Scientist: The target is the E3 SUMO-protein ligase PIAS1 from the obscura subgroup, possibly just one domain of it.

Target sequence: MTNQGGVTFGFISDQHPIINDMVNSIKKMVAAHSVQKCFLVNNTFAARPDVPNIMVSLNCPVNERKIKVPCRGLACTHFLCFDAAAYLVKSLCENRWTCPLCHKWTPFHELCIDGYFLHVLQSGLLEQLDFEIKVHRNGAWSVPGREYQSISYISA

Starting nanobody, numbered sequentially: EVQLVESGGGLVQPGGSLRLSCAASDYTGPLLAAGWYRQAPGKGREFVAAIARNGDAFYADSVKGRFTISRDNSKNTVYLQMNSLRAEDTAVYYCAAILSINSDPDYWGQGTQVTVSS

A model of the two together, with the target as the first chain:
């Protein structure tokens, strides 16, 4: 049976049972669908009518690996996400609970799952080496170089 | 070698209370996180509660409102206050922790028996 490999940050594994259970607790708090994120992106596109899409990384800024559980703080306004387990390990090790992207205070109880990234990661349209997506004006997404085969729209 | 030591288990009537303690031996650093798990006969180990070093706590749904996890940083000890105990709470209770001085992914104590019976 495949061993699901862990990632160590400092001296803490992201496979530790306590880390897994913290992640499971966060999964109970799925943020409202990211329709508002898509609207914010579309408003940006309206100000820049010559920009057809933006490139969005699927890699976690904490451990530089593809996000498994896409997580953000409730107060975060950026599109990008981080991996829940990687953030928990880093935050516990450093005793510092700040978003790695926007540096806002982001304690455990203000973490939530990003529904947009979750849909992307669970779509079945990503291959192992797909580390980026294009996000289009209407909130649809696709894989660079395979747009026709991968274009997907997240409604509601 | 660091060992987690649980104490406070015992026999109690339904509706009663117990307080479990967990301390790390031969370790002076902080517990980065600590938690309690339980295992009833013939069942898998089940998450009960955990607490991070900043005091944030989280609980399994089955124990919310009845159990309280806490920590005393001066004694580097974690507690589980169990109130309104039920027969279904009968299990061996294990402490687990994340320590700052090694990368071992699993620190478990030997367990302490809690029995809720009339």
């Amino acid at each position: 049976m495949t061993n699901q490999g862990g990632v160590t940050f400092g001296f803490i594994s992201d496979q530790h049972p306590i880390i897994n259970d913290m992640v499971n607790s966060i999964k109970k708090m799925v943020a409202a669908h990211s329709v508002q994120k898509c609207f914010l992106v579309n408003n940006t596109f309206a100000a820049r009518p010559d920009v057809p899409n933006i490139m969005v990384s699927l890699n976690c800024p904490v451990n530089e690996r593809k996000i498994k559980v896409p997580c953000r703080g409730l107060a975060c306004t950026h599109f990008l996400c981080f991996d829940a387990a990687a953030y928990l390990v880093k935050s516990l090790c450093e005793n510092r609970w700040t978003c790695p992207l926007c540096h806002k205070w982001t304690p455990f109880h203000e973490l939530c799952i990003d529904g947009y990234f979750l849909h992307v990661l669970q779509s079945g349209l990503l291959e192992q080496l797909d580390f980026e997506i294009k996000v289009h004006r209407n909130g649809a997404w696709s894989v660079p170089g395979r747009e026709y085969q991968s274009i997907s729209y997240i409604s509601a | 070698e660091v060992q987690l030591v649980e104490s406070g288990g015992g026999l109690v009537q339904p509706g009663g209370s117990l307080r479990l303690s967990c301390a790390a031996s031969d370790y002076t650093g902080p517990l980065l996180a600590a938690g309690w798990y339980r295992q009833a006969p013939g069942k898998g180990r089940e998450f009960v509660a955990a607490i991070a070093r900043n005091g944030d706590a989280f609980y399994a749904d089955s124990v919310k409102g009845r159990f309280t996890i806490s920590r005393d940083n001066s004694k580097n000890t974690v507690y589980l206050q169990m109130n309104s105990l039920r027969a279904e709470d009968t299990a061996v209770y294990y402490c687990a922790a994340i320590l700052s001085i090694n990368s071992d992914p699993d620190y478990w104590g030997q367990g302490t028996q809690v029995t809720v019976s009339s």

All the structures and binding effects here come from computation, not measurement.

What does P105Y do in the nanobody's CDR3?

Colleague: Predicted affinity rises, and this variant becomes the working design. The proline has no steady contact, and the tyrosine only grazes target Q15 and H16. Next door, though, binder D106 gains packing against H16 and a hydrogen bond to the backbone of target I18. The benefit may therefore come indirectly, from how the loop sits.

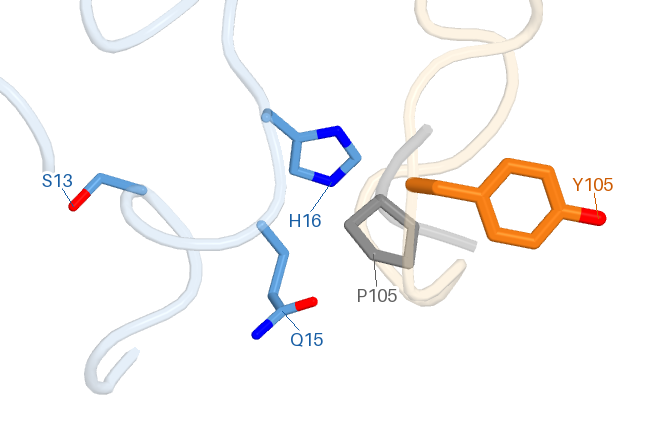
P105Y beside target S13, Q15 and H16, with the old side chain gray, the new one orange and the target's residues blue. Dashes in these pictures mark polar contacts in a single prediction; the discussion ignores those that don't recur across predictions.

Scientist: What about D56E, in CDR2?

Colleague: The modelled interaction gets stronger, so the mutation stays. Aspartate already rests against target F108 and H109. Glutamate also reaches P107 and hydrogen-bonds to the backbone of both F108 and H109. The charge is the same, so the extra methylene probably helps by bringing the carboxylate within reach of those backbone groups.

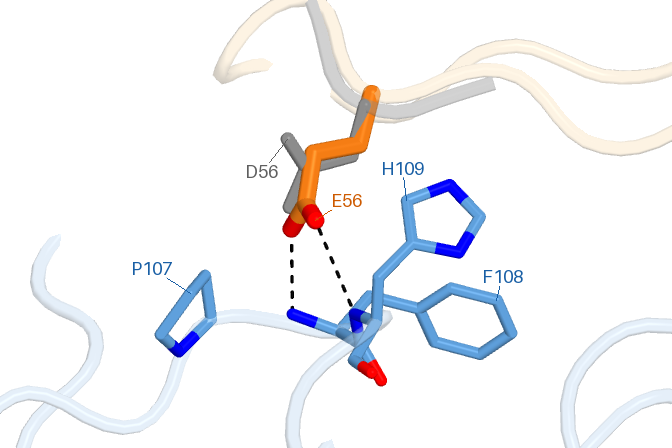
D56E with target P107, F108 and H109.

Scientist: And D106M, in CDR3?

Colleague: Predicted affinity falls sharply, and D106 is retained. The aspartate hydrogen-bonds to target H16 and the I18 backbone. Methionine offers only nonpolar contact, with I12, P17 and I18, and the nanobody shifts on the target. Binder R53 and A57 lose their hydrogen bonds to target C93 and H109, so the disruption spreads well beyond the mutation.

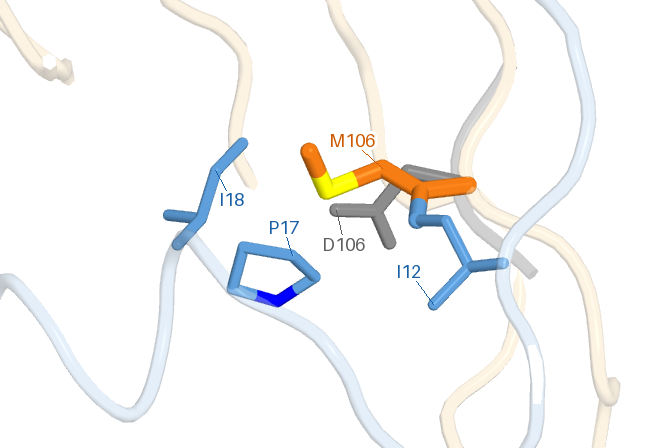
D106M with target I12, P17 and I18, the old binder laid onto the new pose.

Scientist: How does D104G fare in the same loop?

Colleague: It is computed to be unfavorable and is dropped. Little changes directly: aspartate brushes target Q15, and glycine brushes F11. However, binder S103 and D106 lose hydrogen bonds to target H16 and I18, and binder I101 leaves target V89. Glycine's flexibility may loosen the loop that positions them.

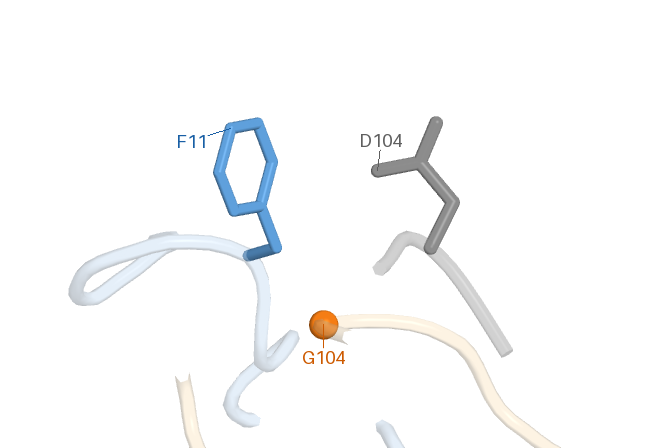
D104G near target F11, the old binder laid onto the new pose.

Scientist: What happens with I98L, earlier in CDR3?

Colleague: Predicted affinity holds steady, so I98 stays. Isoleucine lies against target I18 and I19, while leucine lies against H16 and I19. Moving the branch point seems to trade one neighbor for another on this largely hydrophobic patch.

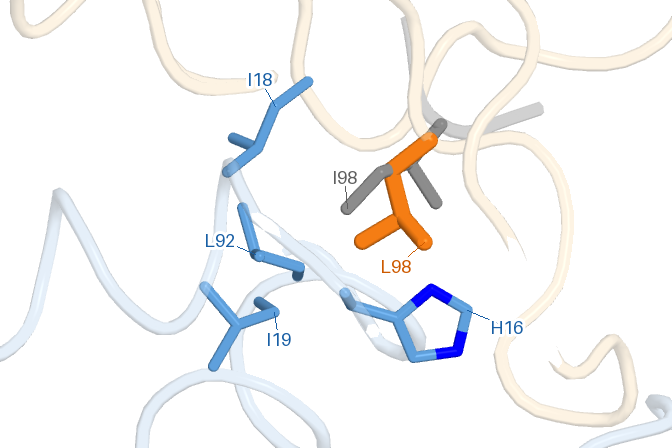
I98L among target H16, I18, I19 and L92.

Scientist: And A52L, in CDR2?

Colleague: That is predicted to boost binding, and it joins P105Y and D56E in the working design. Alanine hardly reaches target M22, L92 and W97. Leucine sits against all three and F108 too. It probably fills a hydrophobic hollow that a methyl group leaves mostly empty, outweighing small packing losses at binder A33 and D106.

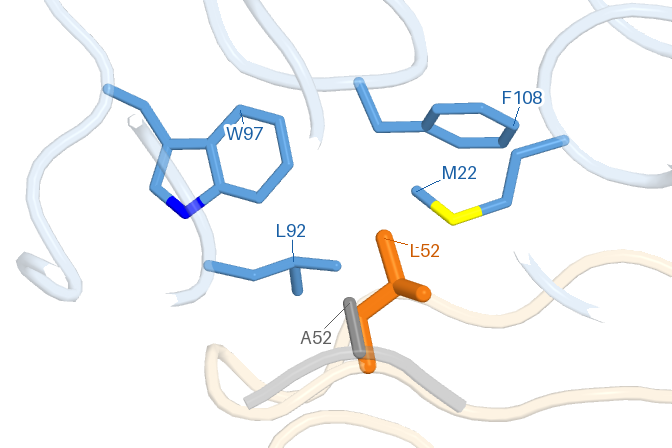
A52L among target M22, L92, W97 and F108.

Scientist: What if the proline goes back in, with Y105P?

Colleague: The modelled interaction is about as strong as before, and Y105 remains. Both residues merely skim target Q15 and H16, with proline also near P17. Elsewhere, gains and losses are mixed. Tyrosine's earlier advantage isn't evident alongside E56 and L52, and the contacts don't say why.

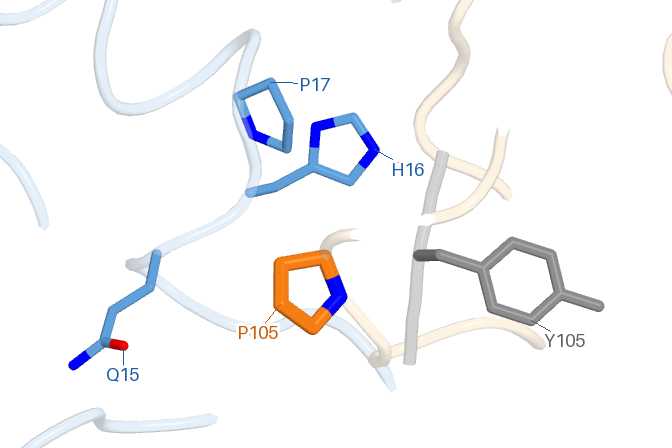
Y105P beside target Q15, H16 and P17.

Scientist: What does L32M do in CDR1?

Colleague: It is computed to be neutral, so L32 is kept. Methionine preserves leucine's contact with target L92 and adds I12. That gain may be offset in CDR3, where binder I101 loses target V89 and binder S103 loses its backbone hydrogen bond to target H16.

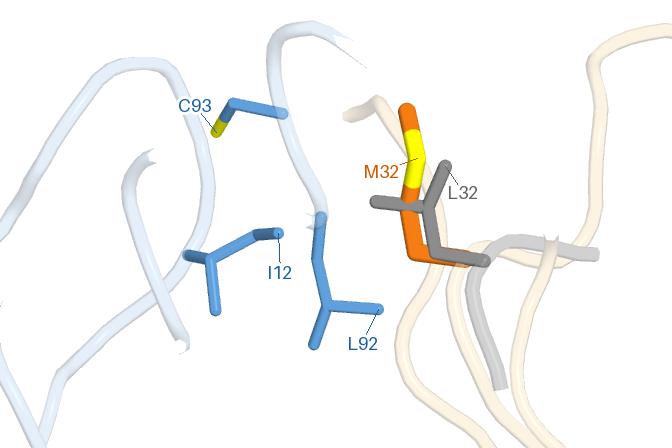
L32M with target I12, L92 and C93.

Scientist: How about adding a hydroxyl in CDR2, with F58Y?

Colleague: The modelled interaction weakens, and F58 stays. Phenylalanine nestles against target D21, M22, S25 and F108. Tyrosine adds hydrogen bonds to the backbone of I18 and M22 but gives up S25, and binder I101 and S103 lose contacts too. Burying a hydroxyl means stripping away its water, and accommodating it here may cost more than the new bonds return.

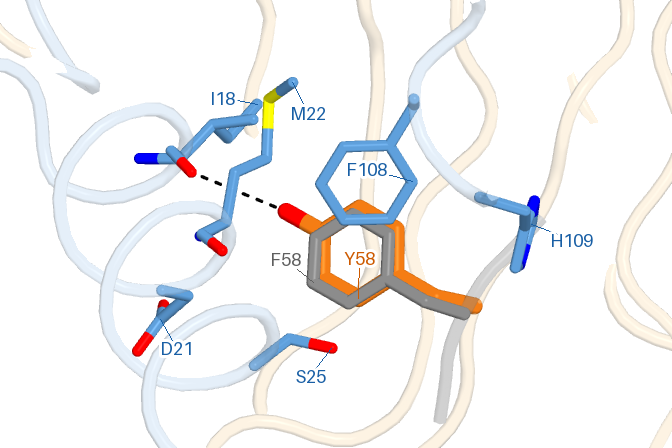
F58Y with target I18, D21, M22, S25, F108 and H109.

Scientist: And I101V, in CDR3?

Colleague: Predicted affinity barely moves, and the mutation isn't adopted. Isoleucine touches target I12, V89 and C93, while the shorter valine reaches only C93. Those two lost contacts apparently contribute little.

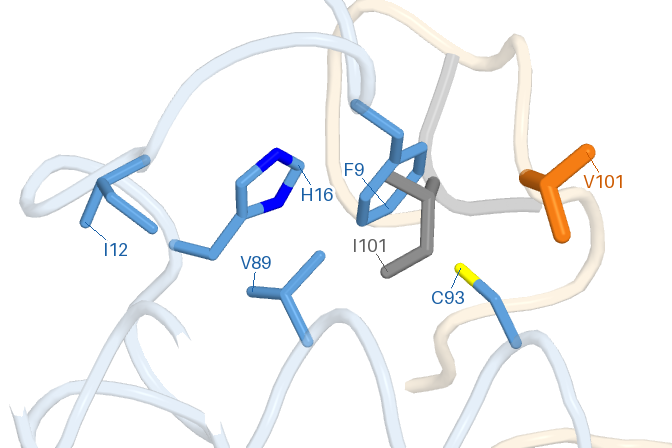
I101V with target F9, I12, H16, V89 and C93.

Scientist: What about I101L at the same position?

Colleague: There is no real change in predicted binding, so I101 remains. Leucine holds on to target V89 and C93 and swaps I12 for H16. This spot seems indifferent to the exact shape of an aliphatic side chain.

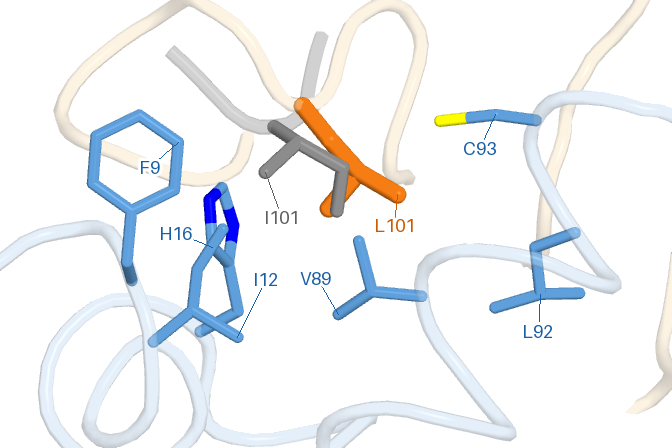
I101L with target F9, I12, H16, V89, L92 and C93.

Scientist: What does R53S do in CDR2?

Colleague: The modelled interaction stays level, and R53 is retained. Arginine hydrogen-bonds to the backbone of target L92 and C93 and leans on N95, whereas serine only grazes N95. New contacts from binder A33, A97 and I98 may compensate, though I101 and S103 lose some. Hydrogen bonds from a long, flexible side chain can also be worth less than they look.

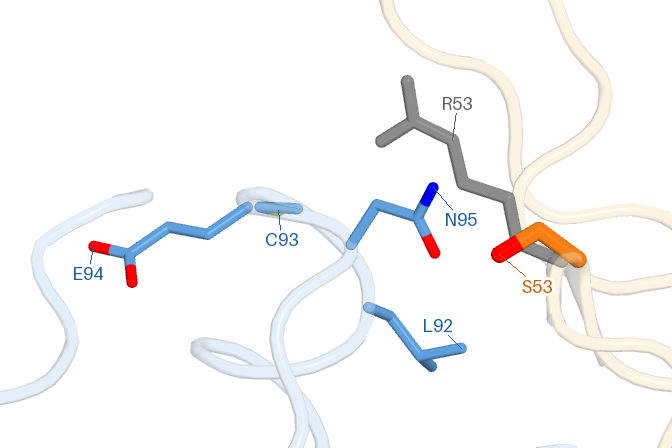
R53S beside target L92, C93, E94 and N95.

Scientist: And removing the hydroxyl with Y105F?

Colleague: Predicted affinity is essentially unchanged, and the tyrosine stays. Either ring makes only glancing contact with target Q15 and H16, so the hydroxyl appears to have no important role.

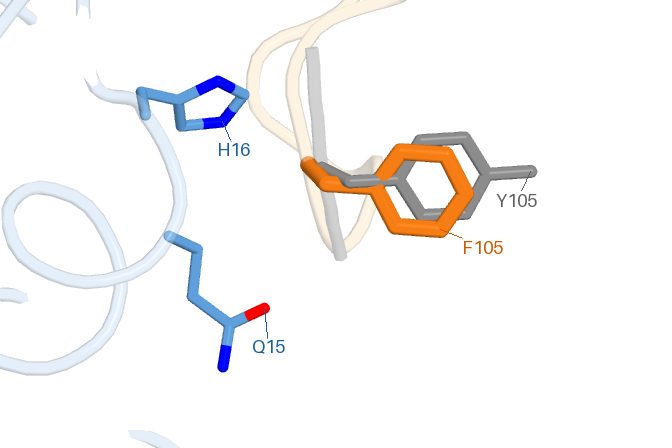
Y105F beside target Q15 and H16.

Scientist: How does I98V fare?

Colleague: It is computed to make little difference and isn't carried forward. In the current working design, isoleucine contacts target H16, I18 and I19, and valine keeps only I18. Together with the leucine variant, this suggests that a snug fit isn't critical here.

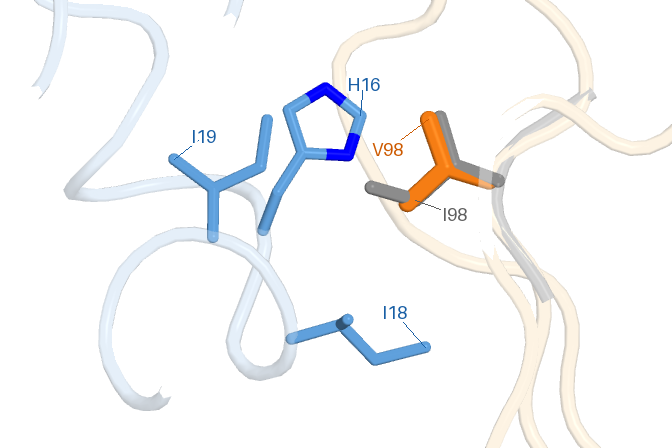
I98V with target H16, I18 and I19.

Scientist: What about an aromatic ring in CDR2, with L52F?

Colleague: That is predicted to diminish binding greatly, so L52 stays. Phenylalanine meets the same target residues as leucine: M22, L92, W97 and F108. But binder L32 comes off target L92, and binder Y37 and S103 lose hydrogen bonds to target I18 and H16. The rigid ring probably overfills the hollow and disturbs the surrounding fit. Alanine seems too small for it and phenylalanine too large.

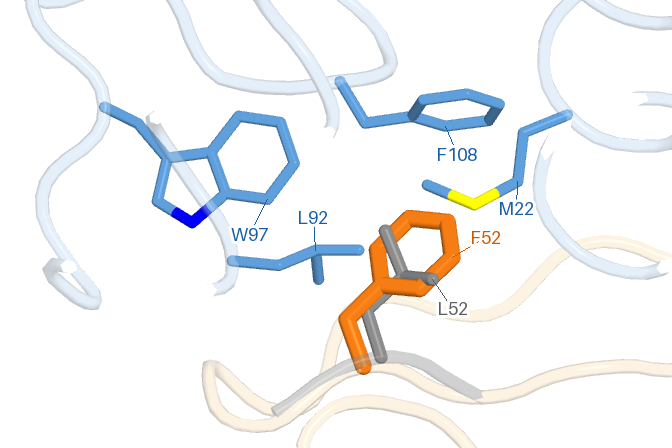
L52F among target M22, L92, W97 and F108.

Scientist: And D106S, back in CDR3?

Colleague: Predicted affinity stays about where it is, and D106 is kept. Serine has no steady target contact, so the hydrogen bonds to target H16 and I18 vanish, although binder A97 gains a backbone bond to H16. This changes how to read D106M. Losing the aspartate's bonds is tolerable, so methionine's penalty more likely comes from its longer, nonpolar side chain displacing the nanobody.

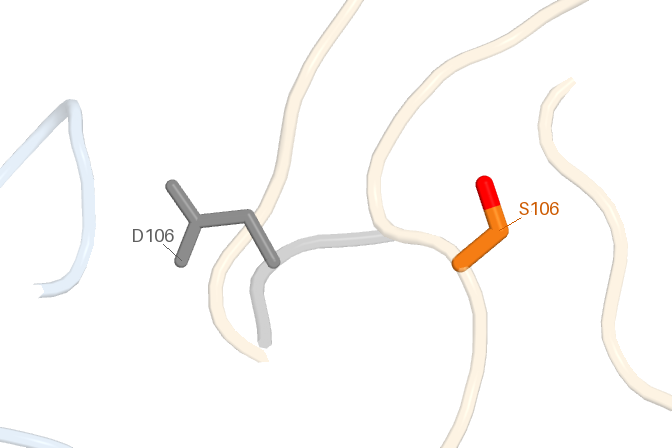
D106S, the old binder laid onto the new pose, with no target residue close enough to be drawn.

Scientist: What happens with A33E, in CDR1?

Colleague: It is computed to be strongly unfavorable and is discarded. Alanine makes faint contact with target I18. With glutamate, the complex can't be modelled reliably, so its contacts are unknown. A plausible cause is that a larger, charged side chain is forced toward hydrophobic target residues such as I18, I19, M22 and L92.

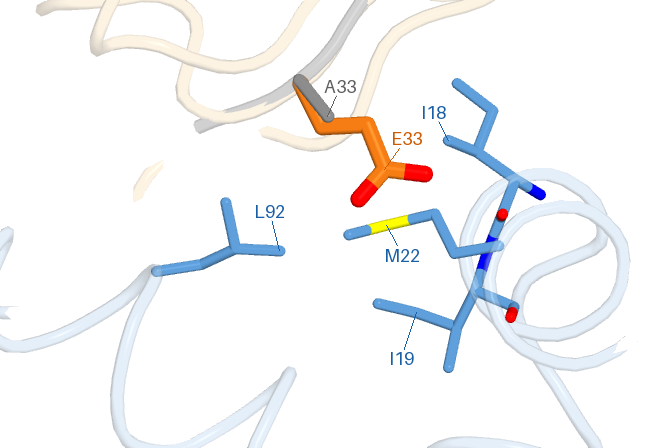
A33E with target I18, I19, M22 and L92, the variant laid onto the earlier design's pose.

Scientist: And E56N, in CDR2?

Colleague: The modelled interaction gets weaker, and E56 stays. Glutamate spans target P107, F108 and H109 and hydrogen-bonds to the backbone of the latter two. Asparagine only rests against H109, and binder N54 loses its contact with target W97. Both shorter residues, charged aspartate and neutral asparagine, trail glutamate, which suggests that reach matters, though charge may contribute too.

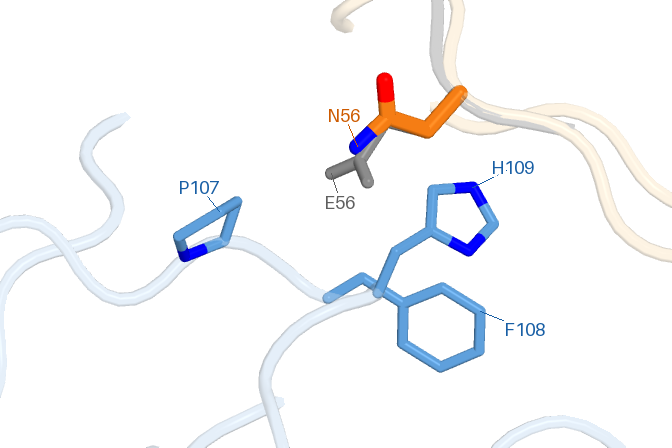
E56N with target P107, F108 and H109.

Scientist: Which design comes out best overall?

Colleague: The one carrying A52L, D56E and P105Y. Its predicted binding is far stronger than the starting nanobody's, and its interface is modelled with confidence.

Final sequence: EVQLVESGGGLVQPGGSLRLSCAASDYTGPLLAAGWYRQAPGKGREFVAAILRNGEAFYADSVKGRFTISRDNSKNTVYLQMNSLRAEDTAVYYCAAILSINSDYDYWGQGTQVTVSS

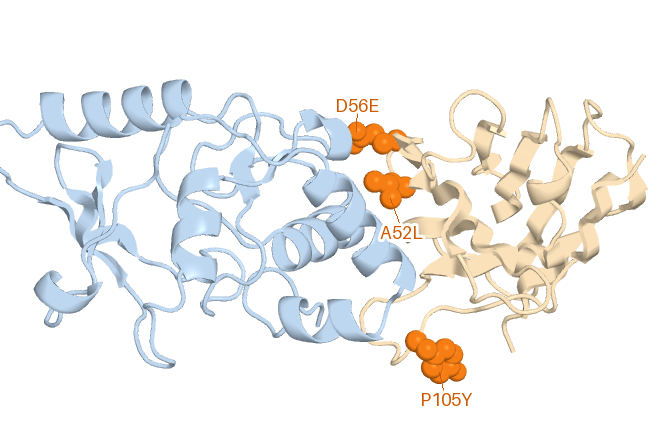
The whole final complex, with the target pale blue, the binder pale orange and the side chains that differ from the start as orange spheres.

Scientist: So what does this target want from a binder?

Colleague: The predictions favor a closely fitted CDR2. Position 52 suits a medium aliphatic side chain, leucine, among target M22, L92, W97 and F108. Position 56 suits glutamate, long enough to reach the backbone of target F108 and H109. At 58, phenylalanine is preferred to tyrosine against target D21, M22, S25 and F108.

The framework contributes as well, although no variant tests it. Binder Y37 and F47 meet target D21, binder W108 rests on target P17, and binder D61 forms a salt bridge with target K28.

Binder positions 32, 98 and 101 accept the similar hydrophobic residues tried, 53 and 106 tolerate serine, and tyrosine's advantage at 105 depends on context. The predictions argue against an aromatic ring at 52, glutamate in place of the small alanine at 33, methionine at 106 and glycine at 104.